Side-chain changes in a minibinder against p-hydroxycinnamoyl CoA hydratase/lyase

The target is p-hydroxycinnamoyl CoA hydratase/lyase, an enzyme of the crotonase family. Its binding site combines helices bearing hydrophobic and charged side chains with glycine-rich loops whose backbone is open to hydrogen bonding. The binder has 63 residues in three helices. All structures and outcomes described here come from computation, not measurement.

Target sequence: MTETAESRASSPASRELGTWKTVRATVENGIAWVVLNRPDKRNCMSPTLNDEMLDVLDTVSLDSEARVLVLTGAGEAFSAGMDLKEFFRDTDALSQVERDIVQRSAFEWQGPRLRKFPLPTIAMVNGYCFGGAFLPMSNCDIAVAADDATFGLSEVNWGIIPGGNVPLAVVHTMTPRAAMYYSITGETFDGRTAAATGLVTESVPRDNLRARVLEIAEMLKSKNTTIVRGTKETIRHLRSMGWTEGENYINAKFAEALFSDTEGGRAKGLRQFLDEKSIRPGLEAYRA

Starting binder: MTKEEKLIKLFQAMVKHLKEIHGDATPQDYAALAMEFESLWFLVIYTGEAEDILDEMFEEYVG

In silico complex, binder last:
Amino acid sequence: MTETAESRASSPASRELGTWKTVRATVENGIAWVVLNRPDKRNCMSPTLNDEMLDVLDTVSLDSEARVLVLTGAGEAFSAGMDLKEFFRDTDALSQVERDIVQRSAFEWQGPRLRKFPLPTIAMVNGYCFGGAFLPMSNCDIAVAADDATFGLSEVNWGIIPGGNVPLAVVHTMTPRAAMYYSITGETFDGRTAAATGLVTESVPRDNLRARVLEIAEMLKSKNTTIVRGTKETIRHLRSMGWTEGENYINAKFAEALFSDTEGGRAKGLRQFLDEKSIRPGLEAYRA
Amino acid sequence: MTKEEKLIKLFQAMVKHLKEIHGDATPQDYAALAMEFESLWFLVIYTGEAEDILDEMFEEYVG
């Protein structure tokens, strides 16, 4: 059998989830690949992109095959776009209500829609990640960066403090010293530093990035989806709770997961441990 | 004028333009402008790209 470029590019089971102008979304082997697809604008999050991402996230959440979402950028940037002439062209004619709707779409998909997404989410930070791009990156559950990806917050250099929710992304992920240093110096940093400071989960050499993200996605696919969803929701909410409130919340989430688990994961895990000796509790897939 | 000085003056001019076009502009409108400007800042200052865009925008909005 002769292998061709077309044959090699045609992955088995890869399926387009829809047609959008600024985003490409496919599902392959249970992984939904959501690609910000304005590479000539370095994946600038335009009003059109923000509206489309809401539809994309809904589409992925309804897809029967998708088990994990990977967010990434086409070309050399995750998101670092610039189009100031397009910005004014897109907004100069809009009413305040229309601008509010556009901004609401941006904050919704970059924030609560990602944070509350029913599947585990991985940001594959393939390149430049500046300013507002910190939001969708930090609101994914896991982030893996190329070692040479470039990050930065420059507002101090031109006389303002960061607007929007970018300071929340930095404070909730980075160590306190790093959050302060990079915010007030405006110094850029690479993927290795992003990992070392906690902004991303880890960094890897660029050539290994996709493979490492796939490895993590495969681990997540092998888990009980009800348990993963309940666990990630618990972890996110506990960050804002006191200890006693957290105990009560954990107990409620444990009970909720037990009664809604359609795969019977608790019973399977116990059987595998006691009868089959195929897993160890707390070290493998099934635990309380 | 340095690239940094051009960028700062351009940002001020763009804020002025936004105020002129939208007398009802909100903090979110200015934040959206700031996010687009940050991309230009990084491209010009940290990657060395987009200097032609800076010069073009500077002439158009500053003068």

Each trial mutates the reference, meaning the best design so far, and is judged against it. The starting binder is the first reference, and mutations are carried forward only when they bring a predicted improvement.

Trial 1 combines p.Ala34Tyr and p.Glu38Asp in helix 2 and is predicted to weaken binding. In the reference, both positions rest against target Trp158, and binder Glu38 also hydrogen-bonds to the backbone of target Ser154. The variant cannot be placed reliably on the target. Tyrosine may be too bulky for the space alanine occupies, but this trial does not separate the two mutations.

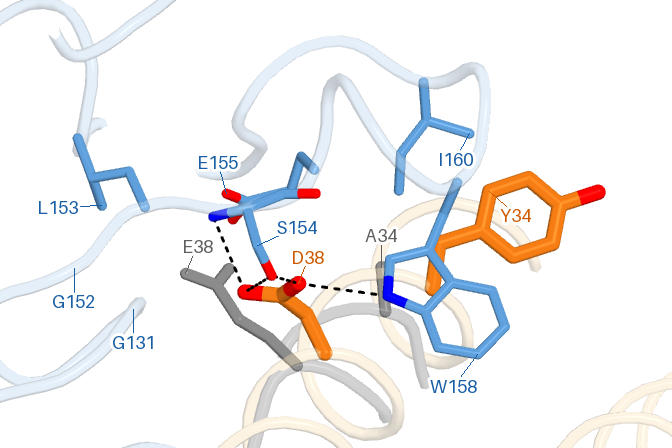
Mutations p.Ala34Tyr and p.Glu38Asp near target Ser154, Glu155 and Trp158, with old side chains in gray, new ones in orange and target residues in blue. Here and below, any dashes link polar atoms that lie close in one sampled model; only those that persist from model to model count as bonds in the text.

With p.Glu4Asn and p.Glu60Ser in trial 2, predicted binding is reduced. Binder Glu4 in helix 1 has no lasting target contact, whereas Glu60 in helix 3 forms a salt bridge with target Lys85. Losing that charge pair is a plausible cause, although there is no dependable model of the variant complex to confirm it.

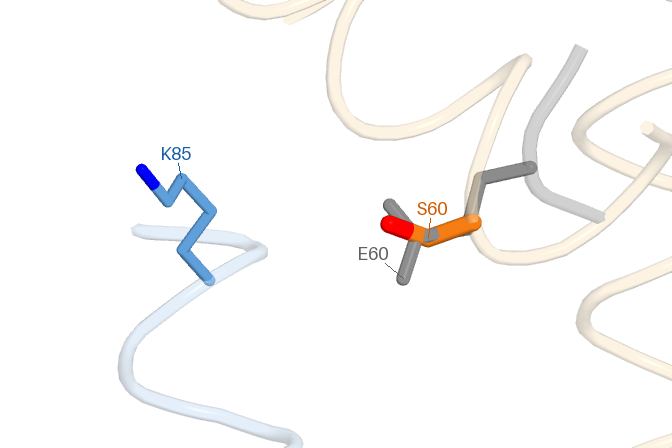
Mutation p.Glu60Ser beside target Lys85.

Trial 3 makes p.Trp41Tyr in helix 2, which is predicted to be harmless. Tyrosine lies against target Ser154, Asn157 and Trp158, just as tryptophan does. A smaller aromatic ring seems sufficient to cover this patch, but it offers no advantage, so the binder keeps Trp41.

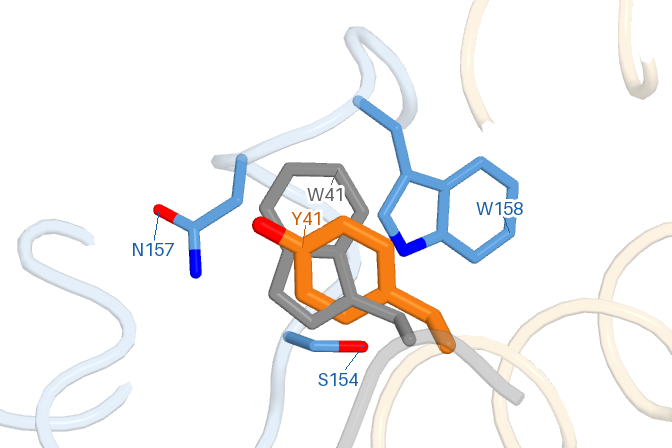
Mutation p.Trp41Tyr with target Ser154, Asn157 and Trp158.

Trial 4 pairs p.Phe42Val with p.Glu49Val, and predicted binding is essentially unchanged. Binder Phe42 in helix 2 touches target Phe130, Gly152, Leu153, Ser154 and Thr188, of which valine keeps only Phe130. In the following loop, binder Val49 trades a salt bridge with target Arg42 for simple packing, and removes a negative charge near target Glu76. Losses and gains may cancel, or these contacts may contribute little.

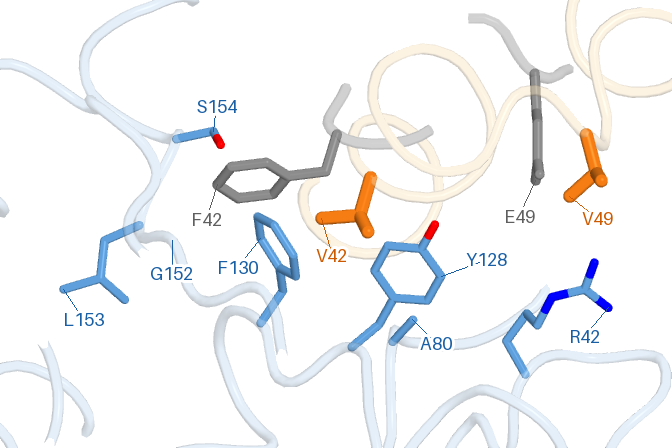
Mutations p.Phe42Val and p.Glu49Val among target Arg42, Phe130, Gly152 and Ser154.

In trial 5, p.Glu38Asp and p.Met57Phe leave the modelled interface about as good as before. Binder Asp38 loses contact with target Trp158 but hydrogen-bonds to target Gly131 and Ser154. Binder Phe57 in helix 3 keeps methionine's contacts with target Leu84 and Lys85 and adds Arg89. Since the shorter acid is tolerated here, binder Tyr34 becomes the likelier cause of the loss in trial 1.

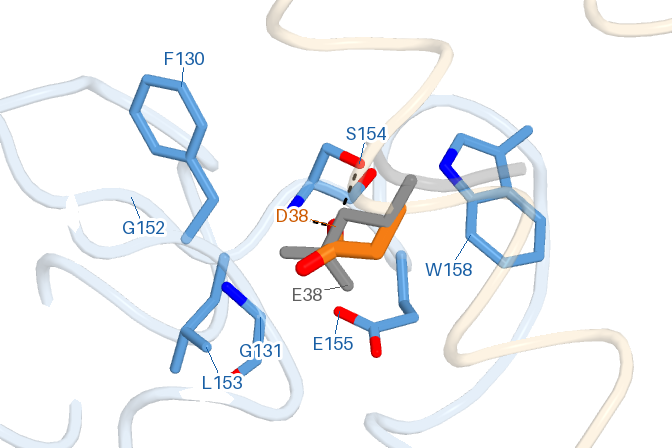
Mutation p.Glu38Asp with target Gly131, Ser154, Glu155 and Trp158.

Trial 6 introduces p.Glu38Phe and p.Thr47Ile in helix 2, a pair predicted to be harmful. No reliable bound arrangement emerges. Phenylalanine cannot make the side-chain hydrogen bond from binder Glu38 to the backbone of target Ser154, and it may crowd that loop. Replacing binder Thr47, which leans on target Tyr128, could also contribute.

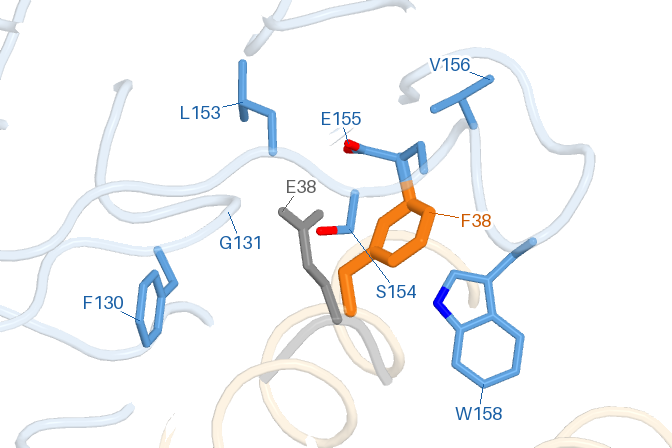
Mutation p.Glu38Phe near target Gly131, Ser154 and Trp158.

Trial 7 takes p.Met57Phe alone, and predicted binding holds steady. The ring meets target Leu84 and Lys85 as methionine does, suggesting that either hydrophobic side chain will serve. It also makes it unlikely that this mutation masks a cost of p.Glu38Asp in trial 5.

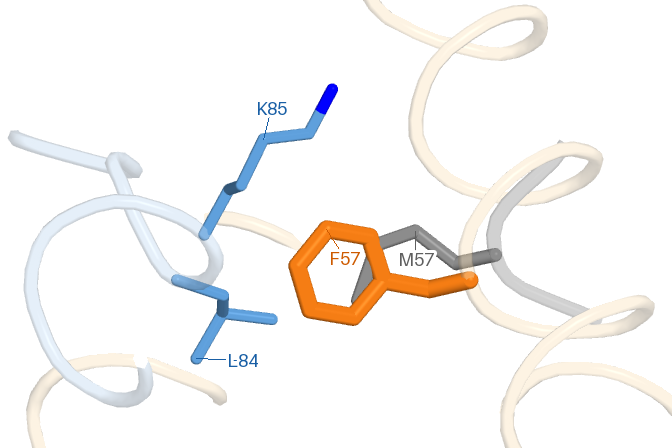
Mutation p.Met57Phe beside target Leu84 and Lys85.

When trial 8 applies p.Glu38Tyr and p.Tyr46Gln, the modelled interface deteriorates. In the reference, binder Tyr46 in helix 2 hydrogen-bonds to target Asn157 and the backbone of Gly186, and touches Thr188. The variant's contacts are too uncertain to describe. The result again suggests that binder position 38 suits an acid better than a ring, though each ring comes with another mutation.

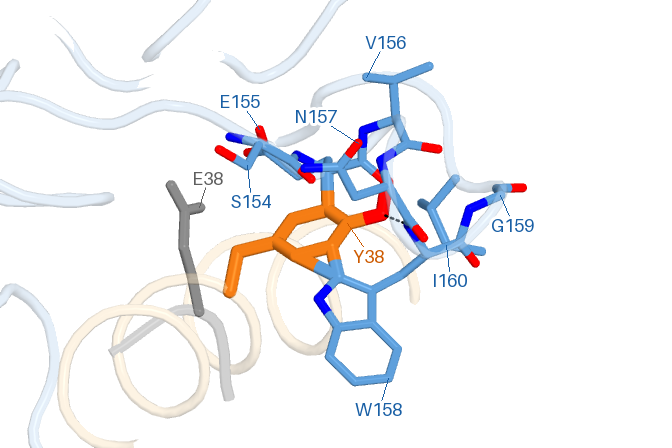
Mutation p.Glu38Tyr near target Ser154, Glu155, Asn157 and Trp158.

Trial 9, p.Ala32Met in helix 2, is predicted to be neutral. Alanine touches only target Phe87, while methionine also reaches target Gln103 and Phe107. Meanwhile binder Leu40, Leu43 and Ile53 lose contact with target Met82, which may offset the gain. There appears to be room for a larger side chain, but the starting binder remains the reference.

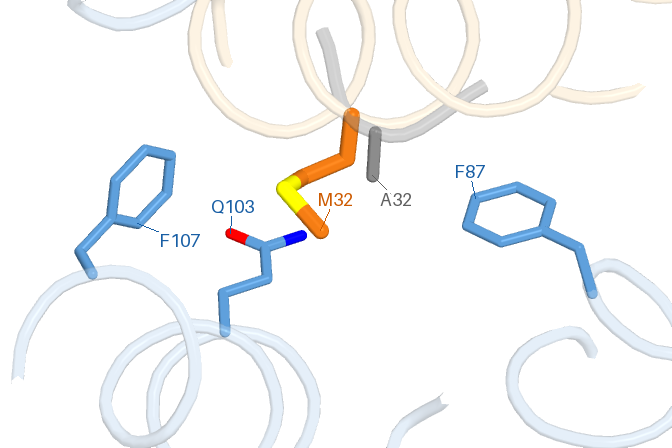
Mutation p.Ala32Met with target Phe87, Gln103 and Phe107.

Trial 10, p.Ala32Phe, is predicted to strengthen binding. The ring keeps alanine's contact with target Phe87 and adds target Met82, Gln103, Ala106 and Phe107. Nearby, binder Gln28 gains hydrogen bonds to target Asp100 and Gln103. A broad, rigid ring probably fills this largely hydrophobic pocket better than tiny alanine or flexible methionine. This variant becomes the reference.

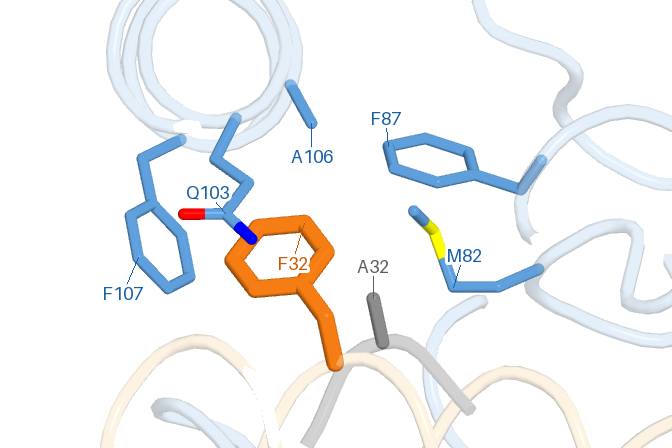
Mutation p.Ala32Phe among target Met82, Phe87, Gln103, Ala106 and Phe107.

In trial 11, p.Ser39Ile in helix 2 reduces predicted binding. Binder Ser39 hydrogen-bonds to the backbone of target Ala80 and Met82 in the current reference. Isoleucine sits against the same loop but has no hydroxyl. Covering polar backbone groups without supplying a partner is generally costly, and probably outweighs the added packing.

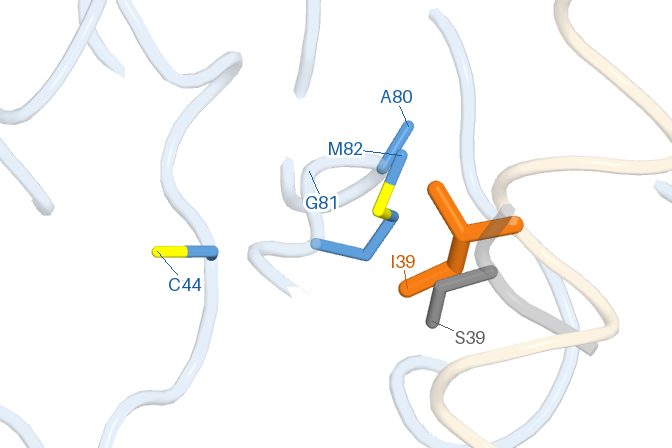
Mutation p.Ser39Ile beside target Ala80, Gly81 and Met82.

Trial 12 brings p.Glu36Ala and p.Phe42Met to helix 2, and the modelled interface improves. Binder Glu36 lies against target Met82, Asp83, Leu84 and Phe87, and alanine retains Met82 and Leu84. Removing an acid from a mostly nonpolar patch beside another acid may be favorable. Binder Met42 keeps only target Phe130 from the ring's contacts, while binder Glu38 and Trp41 gain hydrogen bonds to target Trp158 and Ser154, respectively. Neither mutation can be credited alone, and both are carried forward.

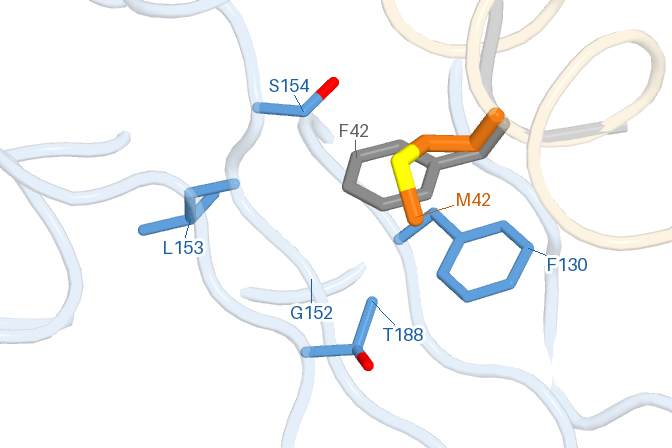
Mutation p.Phe42Met with target Phe130, Gly152, Ser154 and Thr188.

Together, p.Asp29Pro and p.Met42Arg in trial 13 are predicted to weaken binding greatly. Binder Asp29 normally forms a salt bridge with target Arg99 and a hydrogen bond with target Gln103. Proline's side chain can do neither and may distort helix 2, while arginine brings a charge to where methionine meets target Phe130. Without a trustworthy model of the complex, either explanation remains possible.

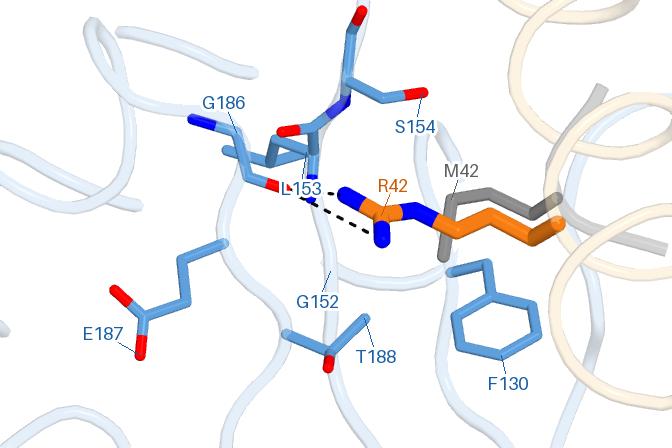
Mutation p.Met42Arg near target Phe130, Gly152 and Thr188.

Trial 14 makes p.Phe32Asn and p.Leu43Lys, and predicted binding is sharply reduced. The variant finds no convincing placement. Small, polar asparagine presumably leaves the pocket at target Phe87 and Phe107 poorly filled. Binder Leu43 in helix 2 rests on target Arg42 and Ala80, so lysine there may add repulsion between positive charges.

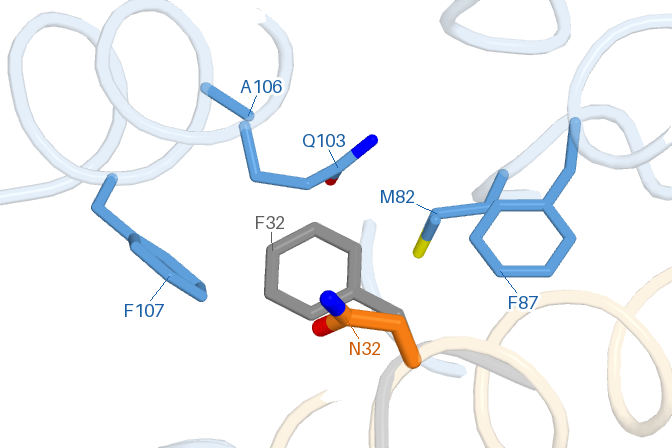
Mutation p.Phe32Asn among target Met82, Phe87, Gln103 and Phe107.

The helix 1 mutations of trial 15, p.Met14Leu and p.Ile21Lys, are predicted to be helpful. Leucine preserves methionine's contacts with target Leu84 and Phe88. Where binder Ile21 only grazes target Asp92, lysine forms a salt bridge with it, and binder His22 gains a hydrogen bond to the same acid. The charge pair is an appealing explanation, although leucine may share the credit. Both mutations enter the reference.

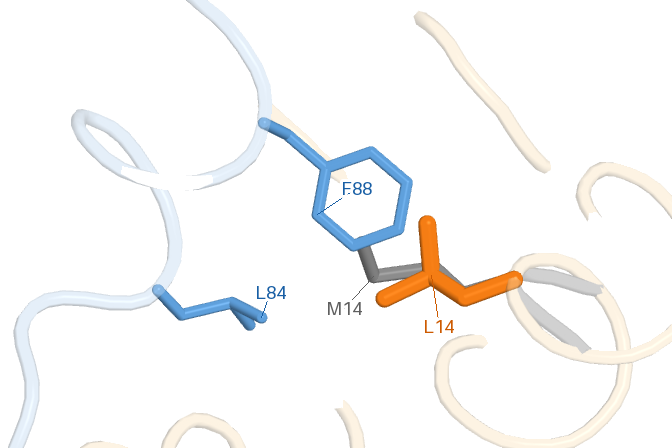
Mutation p.Met14Leu beside target Leu84 and Phe88.

Trial 16, p.Ser39Thr, is predicted to be harmless. Threonine keeps serine's hydrogen bonds to the backbone of target Ala80 and Met82, and its extra packing brings no evident benefit, so serine stays. Because threonine is branched like isoleucine, the comparison points to the hydroxyl as the feature that matters.

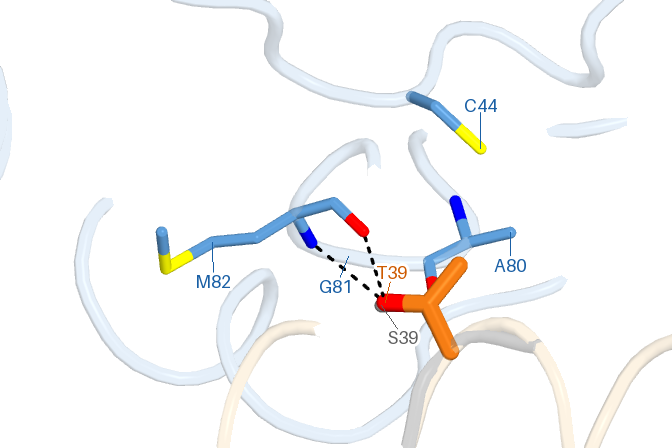
Mutation p.Ser39Thr beside target Ala80, Gly81 and Met82.

With p.Ala34Phe and p.Leu43Tyr in trial 17, the modelled interface deteriorates severely. Binder Ala34 only brushes target Trp158 and Ile160, whereas phenylalanine presses on Ile160. Binder Tyr43 adds target Phe130 to leucine's contacts. However, binder Glu38 and Trp41 lose their hydrogen bonds to target Trp158 and Ser154, and binder Phe37 leaves target Leu84. The added bulk may shift helix 2, echoing trial 1, although either ring could be responsible.

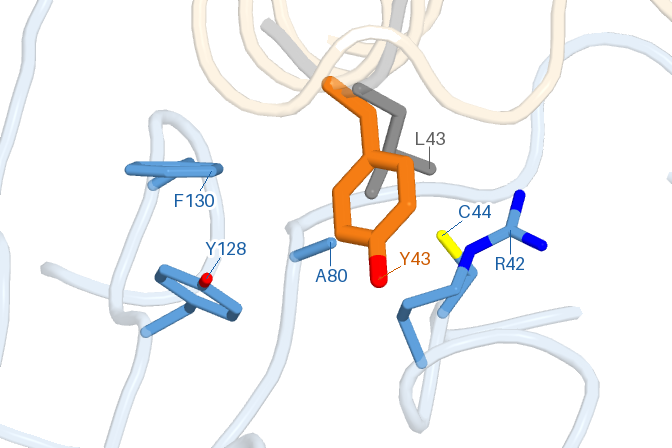
Mutation p.Leu43Tyr with target Arg42, Ala80 and Phe130.

The best design overall is that of trial 15, which carries p.Met14Leu, p.Ile21Lys, p.Ala32Phe, p.Glu36Ala and p.Phe42Met. Its predicted binding is much improved over the start, and its interface is modelled with confidence.

Final binder: MTKEEKLIKLFQALVKHLKEKHGDATPQDYAFLAMAFESLWMLVIYTGEAEDILDEMFEEYVG

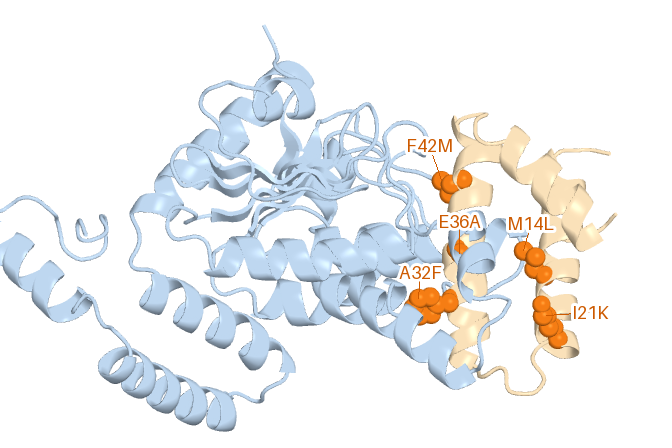
The whole final complex, with the target in pale blue, the binder in pale orange and side chains that differ from the start as orange spheres.

The predictions favor an interface centered on binder helix 2. The clearest preferences, from single mutations, are phenylalanine at binder position 32, in the pocket at target Phe87 and Phe107, and a small hydroxyl side chain at 39, facing the backbone of target Ala80 and Met82. Tryptophan or tyrosine serves at binder position 41, and methionine or phenylalanine at 57. Paired mutations support an acid at binder position 38 beside target Ser154, alanine at 36 with methionine at 42, and leucine at 14 with lysine at 21 opposite target Asp92. The best model also retains binder acids facing target Arg99 and Lys85.

The predictions disfavor isoleucine at binder position 39. With less certainty, since these changes come in pairs, they also argue against aromatic rings at 34 or 38, proline at 29, asparagine at 32, arginine at 42, lysine or tyrosine at 43, and loss of the acid at 60. In these models, added bulk helps where the target offers a hydrophobic pocket, while its exposed loop backbone is better served by hydrogen-bonding partners.